The starting design is an antibody Fv, modelled against an EthD domain-containing protein from Pleosporales.

The target sequence is MSTQSVAIVVAYPSTHPETSEPLQFNMSYYLSHHLPLIERVWAPYGLQSWSINEFQNPCPLTGKTPPYLVQATVYFDTLENFRIALEKAVAETGPDLENFSNVQPVVWVGGEKGTGVVEGVVQ

The starting design is VH: QVQLVQSGAEVKKPGASVKVSCRASGYTKTINLIHWVRQAPGQGLEWMGWSILSSGQTNYTQKFQGRVTLTTDTSINTAYMELSRLRPDDTAVYYCARQSYFLYRLSPTGPWGQGTLVTVSS VL: QSVLTQPPSASGSPGQSVTISCTGTSNDVGRFRLLSWYQHHPGKAPKLMIYEAKIRPSGVPDRFSGSKSGNTASLTVSGLQAEDEADYYCNSIGKGARWVFGGGTKLTVL

A model of the two together, with the target as the first chain:
């Protein structure tokens, strides 16, 4: 179902780009309040799925601070439907940032170019 | 560049309605909230509500629920504020102001309209 | 319900610094990321001086600065000039993208 979907990446920088304040991200609120809000208000407009990654700081492989500490990926059937979802839900979703992040995210748009599952391994 | 031009001053009697226009000029692909703010003589700034130019969605303060109607005409990029059952204490300068929105990013406010004086007197 | 409390007046002499406070309720922790300050001269539209508590828009003199701590935001005007005499309002953005204004502070330049 998501093979033709559009991926919207929403990533939260590890520091505020203008003030240099460290990211303060309330993951508990985000998972328990913000994402249910997003599902409720965006699903009618083509939201298909989402995933959230929190990156380790410092990175255990490099010893460095990642440039982003939290990444959400949301999948929509079309980019136009994402724009509609934003407009329809702006009053509910936009201000909720104050409740979970002191840094505004960056956003980009992608498309899935492939997926795979290694045979015989189950997580 | 976006500019906001408001309709001219109005004189009304108590009990009437007034409809102030706020025309946006310039191209925008963002979600544009048009906020309405008034200032009565000797009073502070008072937020009334907003409308979204492209969709006509609205939000009002509790104080103005039932008396204010915010509408839009997308063909001419114009927002309207109608205030009904006018009282003398509705005499104020009424401003519109633009704020754009994308996902979580709110722009700084601006531009503002020039203001519209509405005088309500018996 | 948010309430923003400002002192009703402030004053200073030319060249001095004046700080105007804006205090929210105790349950509004973190809300001041979207706090703005407006300068308002009678007969003119309000002018945005600070947004996101600390950021000056283009064209605003650098003698205007904003800060925040807890539930209190501050506007500081350094190098006070006669034209700075105006009303100053703080404004926050809450749920539903609703605005709340403080009561305003009349700044007098002595």
């Amino acid at each position: 179902m998501s093979t033709q979907s559009v991926a919207i990446v929403v990533a939260y920088p590890s520091t505020h780009p203008e003030t240099s304040e460290p990211l303060q991200f309330n993951m508990s609120y985000y998972l328990s309040h913000h994402l249910p809000l997003i599902e409720r208000v965006w699903a009618p407009y083509g939201l298909q799925s989402w995933s959230i990654n929190e990156f380790q700081n410092p990175c255990p492989l490099t010893g460095k601070t990642p440039p982003y500490l939290v990444q959400a990926t949301v999948y929509f059937d079309t980019l136009e439907n994402f724009r509609i979802a934003l407009e329809k839900a702006v009053a509910e979703t936009g201000p909720d940032l104050e409740n979970f992040s002191n840094v505004q995210p960056v956003v980009w748009v992608g498309g899935e170019k492939g997926t795979g599952v290694v045979e015989g391994v189950v997580q | 560049q976006v500019q906001l031009v408001q309709s001219g001053a109005e004189v009304k009697k108590p009990g009437a309605s007034v409809k102030v226009s706020c025309r946006a000029s310039g191209y925008t692909k963002t979600i544009n909230l048009i906020h309405w703010v008034r200032q009565a003589p000797g009073q502070g700034l008072e937020w009334m509500g907003w409308s979204i130019l492209s969709s006509g969605q609205t939000n009002y303060t509790q104080k103005f629920q039932g008396r204010v109607t915010l509408t839009t005409d997308t063909s001419i990029n114009t927002a309207y504020m109608e205030l009904s059952r006018l009282r003398p204490d509705d005499t104020a300068v009424y401003y519109c102001a633009r704020q754009s929105y994308f996902l979580y990013r709110l722009s700084p406010t601006g531009p503002w309209g020039q203001g519209t004086l509405v005088t309500v007197s018996s | 319900q948010s309430v923003l409390t400002q002192p009703p007046s402030a004053s200073g002499s030319p060249g001095q610094s004046v700080t105007i406070s804006c205090t929210g309720t105790s349950n509004d922790v973190g809300r001041f990321r979207l706090l703005s300050w407006y300068q308002h001269h009678p007969g003119k539209a309000p002018k945005l001086m600070i947004y996101e508590a600390k950021i000056r828009p283009s064209g605003v003199p650098d003698r205007f600065s904003g800060s925040k701590s807890g539930n209190t935001a501050s506007l500081t005007v350094s190098g006070l000039q006669a034209e700075d005499e105006a009303d100053y309002y703080c404004n926050s953005i809450g749920k539903g993208a609703r605005w709340v204004f403080g009561g305003g502070t009349k700044l007098t330049v002595l």

Numbering runs sequentially along each chain. Heavy CDR-H1 and CDR-H2 lie against target helix residues L86, E87 and A91. CDR-H3 sets heavy F102, L103 and Y104 against a largely hydrophobic surface that includes target V10, W42, F100 and V107, while the light chain meets target E21, A91 and E98.

All structures and binding outcomes here are computed predictions, not measurements. Each candidate is built on, and compared with, the best design so far, called the parent sequence.

The first candidate is light R33->K, where arginine rests against target L97, E98 and N102. With this edit, predicted affinity stays about where it was, and the parent sequence stands. Lysine touches only E98, adding a hydrogen bond through its own backbone, so arginine's wider reach seems dispensable.

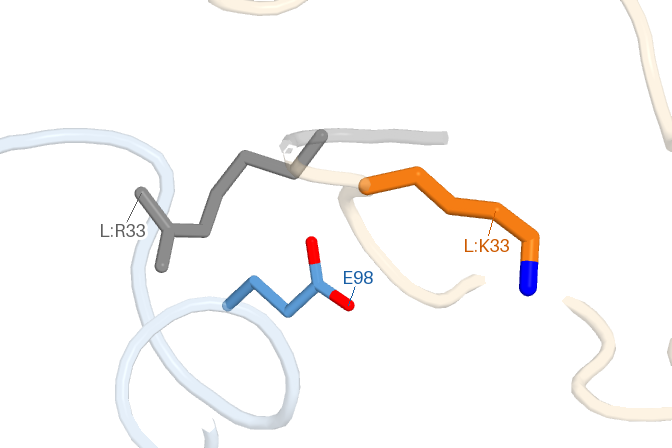
Light R33->K near target E98, with the old binder overlaid on the new pose, the old side chain gray, the new orange and target residues blue. Each close-up shows one of several predicted models, with close polar atoms joined by dashes; the discussion ignores those that don't recur across predictions.

Next comes light G96->K + A97->V. The glycine makes a backbone hydrogen bond to target A91, and the alanine grazes A91 and P95. Against the parent sequence, predicted binding is stronger, and both edits are kept. Lysine lies against A91 and forms a salt bridge with target E92, while valine lightly touches target V90, A91 and P95. Charge pairing or fuller coverage of the helix could explain the gain.

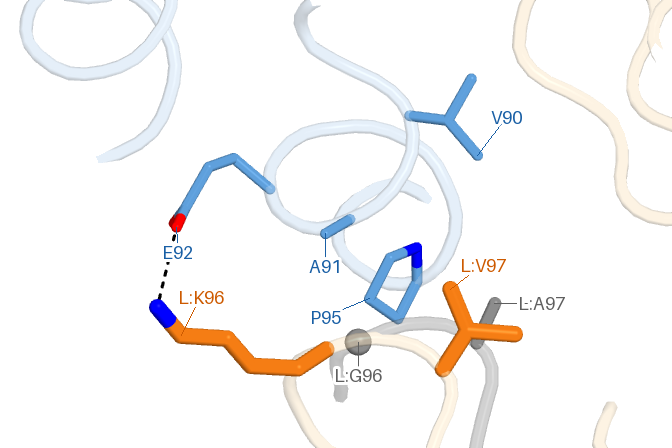
Light G96->K + A97->V beside target V90, A91, E92 and P95.

In heavy L106->R + light K54->F, the leucine only brushes target G94, and the lysine pairs with target E21. The combination is expected to improve binding and joins the parent sequence. Arginine just reaches target Q104, phenylalanine finds no stable contact, and light R33 takes over the salt bridge to E21. These small shifts do not reveal which edit helps.

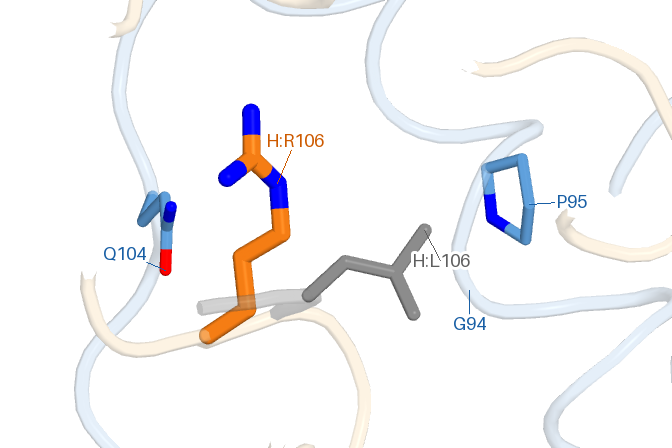
Heavy L106->R near target G94, P95 and Q104.

Heavy R105->T + light V97->I replaces an arginine that leans on target Q104, bonding to it through the backbone, and a valine against target A91 and P95. In this variant, modelled recognition is essentially intact, and the parent sequence stays. Threonine turns to target G94 and P95, with a backbone hydrogen bond to G94, and isoleucine adds target V90. The new contacts may simply offset the old.

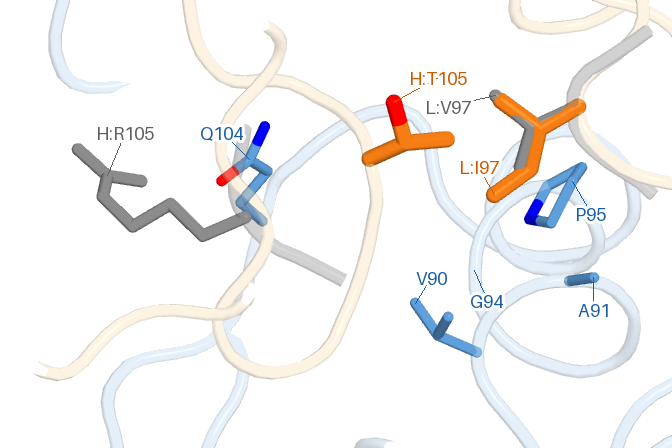
Heavy R105->T + light V97->I with target V90, A91, G94, P95 and Q104.

Heavy R106->G removes a side chain that skims target Q104. The binder bearing it is predicted to engage far less tightly than the parent sequence. Glycine makes no lasting contact, but so faint a lost touch hardly explains the drop. Its flexibility may unsettle CDR-H3.

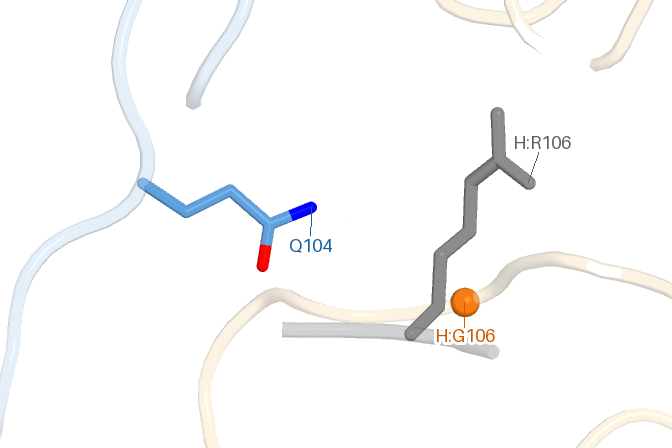
Heavy R106->G near target Q104.

Consider heavy Y104->D + R105->G. The tyrosine hydrogen-bonds to target H34 and nestles among T93, G94, L97, F100 and P105, while the arginine lies on target Q104. Predicted binding worsens sharply. Aspartate holds no contact, and glycine keeps only the backbone bond to Q104. A short, charged group probably cannot replace a ring in this pocket, though both edits may contribute.

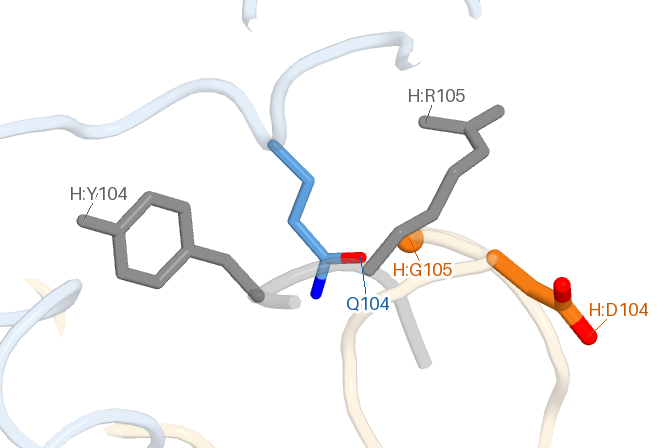
Heavy Y104->D + R105->G near target Q104, with the old binder overlaid on the new pose.

Heavy Q57->N + light E52->Y changes a glutamine hydrogen-bonded to the backbone of target E87 and a glutamate grazing target H16 and Q104. With these edits, predicted affinity falls. Asparagine only brushes target E87 and K88, and tyrosine Q104. The shorter amide may not reach the backbone, although its effect is not isolated.

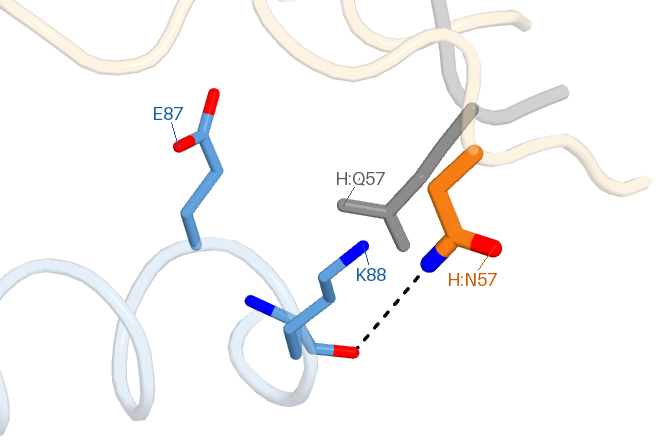
Heavy Q57->N beside target E87 and K88.

In heavy Y101->K + light L34->V, the tyrosine covers target V90 and G94, and the leucine rests on target E98. Against the parent sequence, predicted binding is far weaker. No reliable pose emerges, so new contacts cannot be read. Trading a ring for a charge over nonpolar helix surface is one plausible cause.

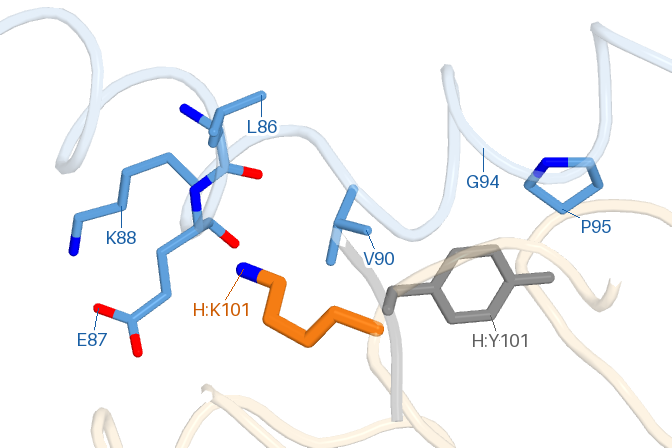
Heavy Y101->K, overlaid on the earlier pose, with target L86, E87, K88, V90, G94 and P95.

Light I55->K replaces an isoleucine lying against target E18. The edit is expected to weaken binding. Lysine does form a salt bridge with E18, but light E52 now sits close to that like charge, and light R33 loses target E21. An exposed ion pair apparently fails to repay these costs.

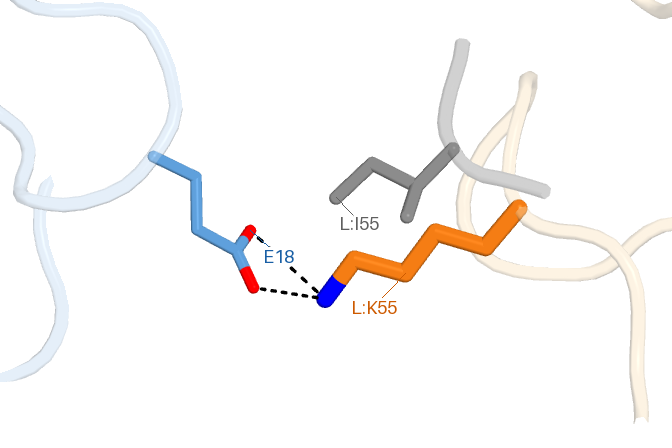
Light I55->K beside target E18.

Heavy Q57->M + light G94->W alters the glutamine bonded to target E87 and a glycine just touching target P95. In this variant, predicted recognition is poorer. Methionine settles on target K88, and tryptophan gains little on P95 despite its size. Methionine's lack of a side-chain hydrogen bond donor may matter.

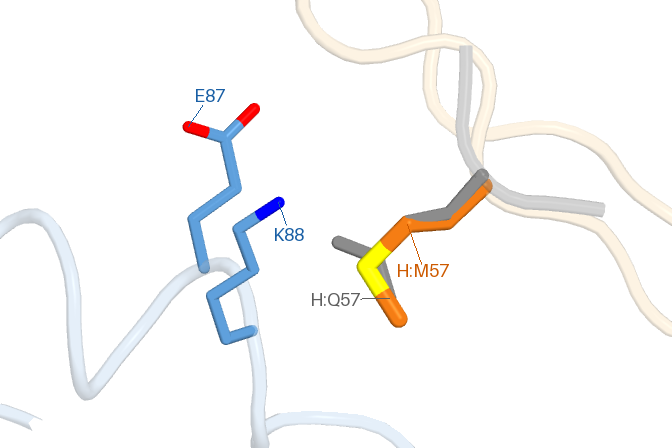
Heavy Q57->M beside target E87 and K88.

Heavy Q57->V + R105->G changes the same glutamine and the arginine lying on target Q104. This binder is modelled to engage less tightly than the parent sequence. Valine has no steady partner, and glycine retains only its backbone bond to Q104. Every replacement of heavy Q57 loses the E87 bond and fares worse, which suggests the bond is useful, though each comes with another edit.

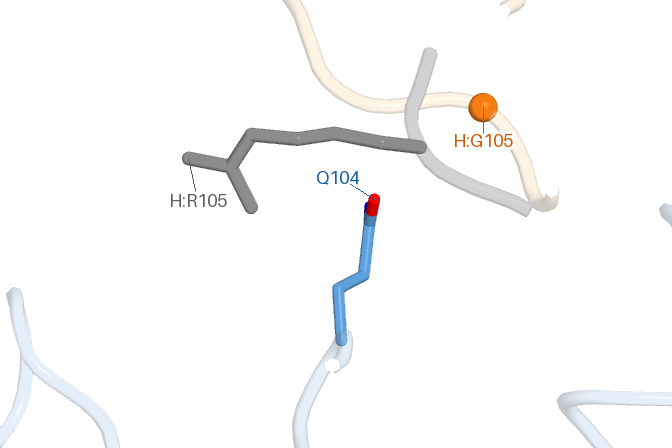
Heavy R105->G near target Q104.

Consider heavy F102->L, where the ring sits against target L86 and V107. Predicted binding is left much as it was, and the parent sequence stands. Leucine only grazes L86, so the ring's contacts seem to add little.

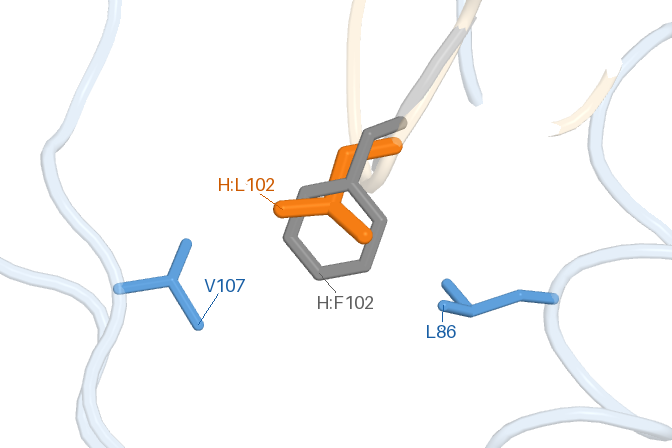
Heavy F102->L near target L86 and V107.

In heavy I52->F + S54->L, both original residues meet target E87, the isoleucine by packing and the serine by a hydrogen bond. With these edits, predicted affinity falls steeply. The model cannot place the binder with confidence. Larger side chains may crowd the helix, and leucine cannot supply serine's hydroxyl.

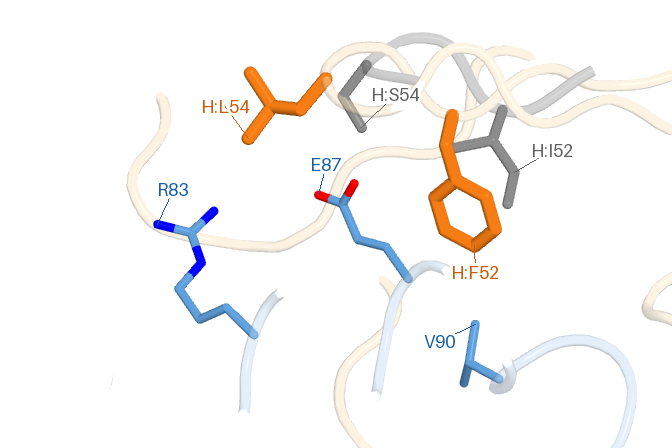
Heavy I52->F + S54->L with target R83, E87 and V90.

Heavy R105->I replaces the arginine that rests on target Q104 and bonds to it through the backbone. Against the parent sequence, predicted binding is stronger, and the edit is adopted. Isoleucine keeps that bond, adds a backbone bond to target G94, and packs against G94 and P95. Heavy L33 and I52 also close on target V90. A branched hydrocarbon probably suits this nonpolar patch, whereas the more polar threonine, in its paired trial, reaches it without a net gain.

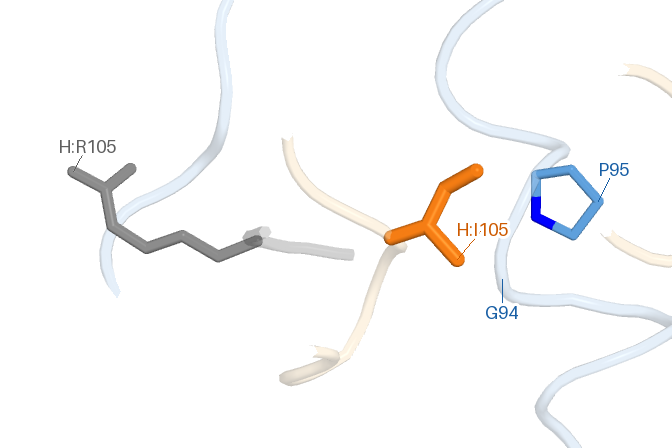
Heavy R105->I beside target G94 and P95, with the old binder overlaid on the new pose.

In heavy Y104->D + R106->L, the tyrosine fills its pocket, hydrogen-bonding to target Y12 and H34, and the arginine lies against target Q104. The pair is expected to weaken binding greatly. Aspartate keeps H34 and target L97 but loses Y12, F100 and P105, while leucine moves onto target G94. Both candidates containing this aspartate fare badly, pointing to the missing ring without proving it responsible.

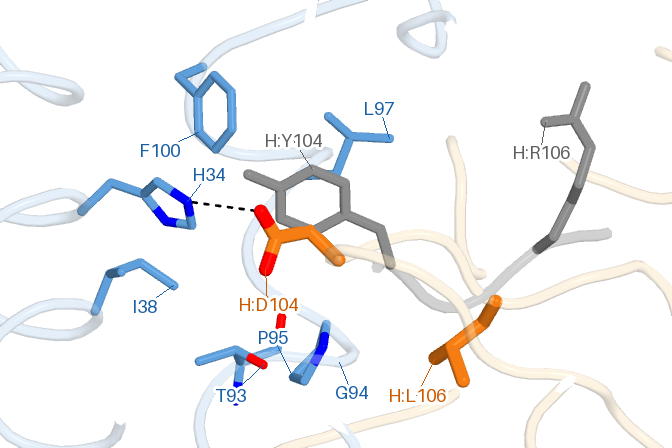
Heavy Y104->D + R106->L with target H34, I38, T93, G94, P95, L97 and F100.

Light G94->L + V97->K changes a glycine grazing target P95 and a valine against target V90 and P95. In this variant, predicted recognition is far poorer, with no trustworthy pose. Lysine may be ill suited to a nonpolar spot that accepts alanine, valine and isoleucine, or the loop may need its glycine.

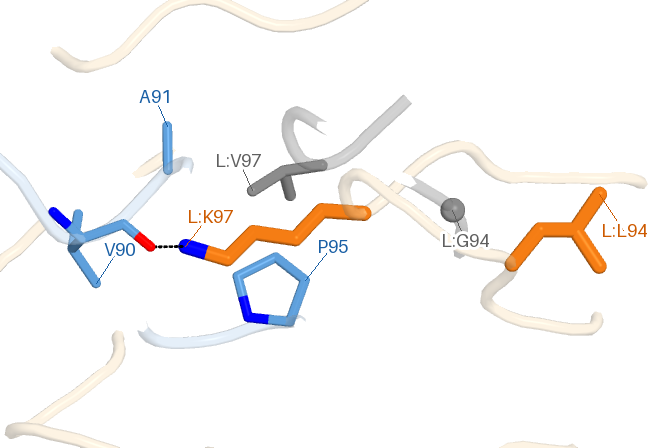
Light G94->L + V97->K with target V90, A91 and P95.

Heavy I31->L + S54->Y replaces an isoleucine against target L86 and E87 and the serine bonded to E87. This binder is predicted to engage less tightly than the parent sequence. Leucine merely brushes L86, tyrosine merely brushes E87, and heavy L33 and I52 lose target V90. The altered shapes seem to loosen the fit along the helix.

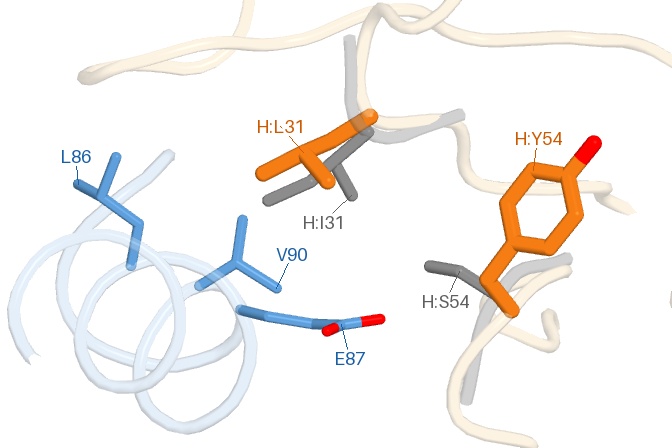
Heavy I31->L + S54->Y with target L86, E87 and V90.

The best design overall carries heavy R105->I + L106->R and light K54->F + G96->K + A97->V. It has a confidently modelled interface and is predicted to bind far better than the start.

Its sequence is VH: QVQLVQSGAEVKKPGASVKVSCRASGYTKTINLIHWVRQAPGQGLEWMGWSILSSGQTNYTQKFQGRVTLTTDTSINTAYMELSRLRPDDTAVYYCARQSYFLYIRSPTGPWGQGTLVTVSS VL: QSVLTQPPSASGSPGQSVTISCTGTSNDVGRFRLLSWYQHHPGKAPKLMIYEAFIRPSGVPDRFSGSKSGNTASLTVSGLQAEDEADYYCNSIGKKVRWVFGGGTKLTVL

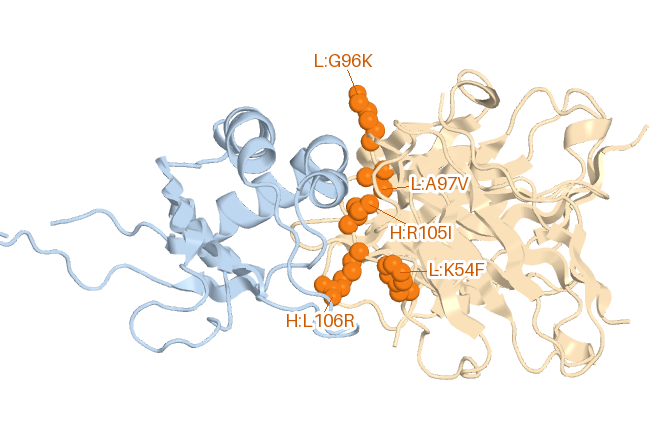
The final complex, with the target pale blue, the binder pale orange and side chains that differ from the start as orange spheres.

For this target, the predictions favor an aromatic ring at heavy 104, reaching target H34, L97 and F100, and a branched hydrophobic residue at heavy 105 over target G94 and P95. Heavy 106 does well with arginine and poorly with glycine, while heavy 102 accepts phenylalanine or leucine.

Along the target helix, they favor keeping heavy I31, I52 and Y101 for packing, heavy S54 and Q57 for hydrogen bonds to target E87, and light K96 beside a modest nonpolar residue at light 97. Much of this evidence comes from paired edits. With that caution, avoid charges at heavy 101, heavy 104 and light 97, and bulk at heavy 54 or light 94. A new salt bridge is no guarantee of better predicted binding, as lysine at light 55 shows.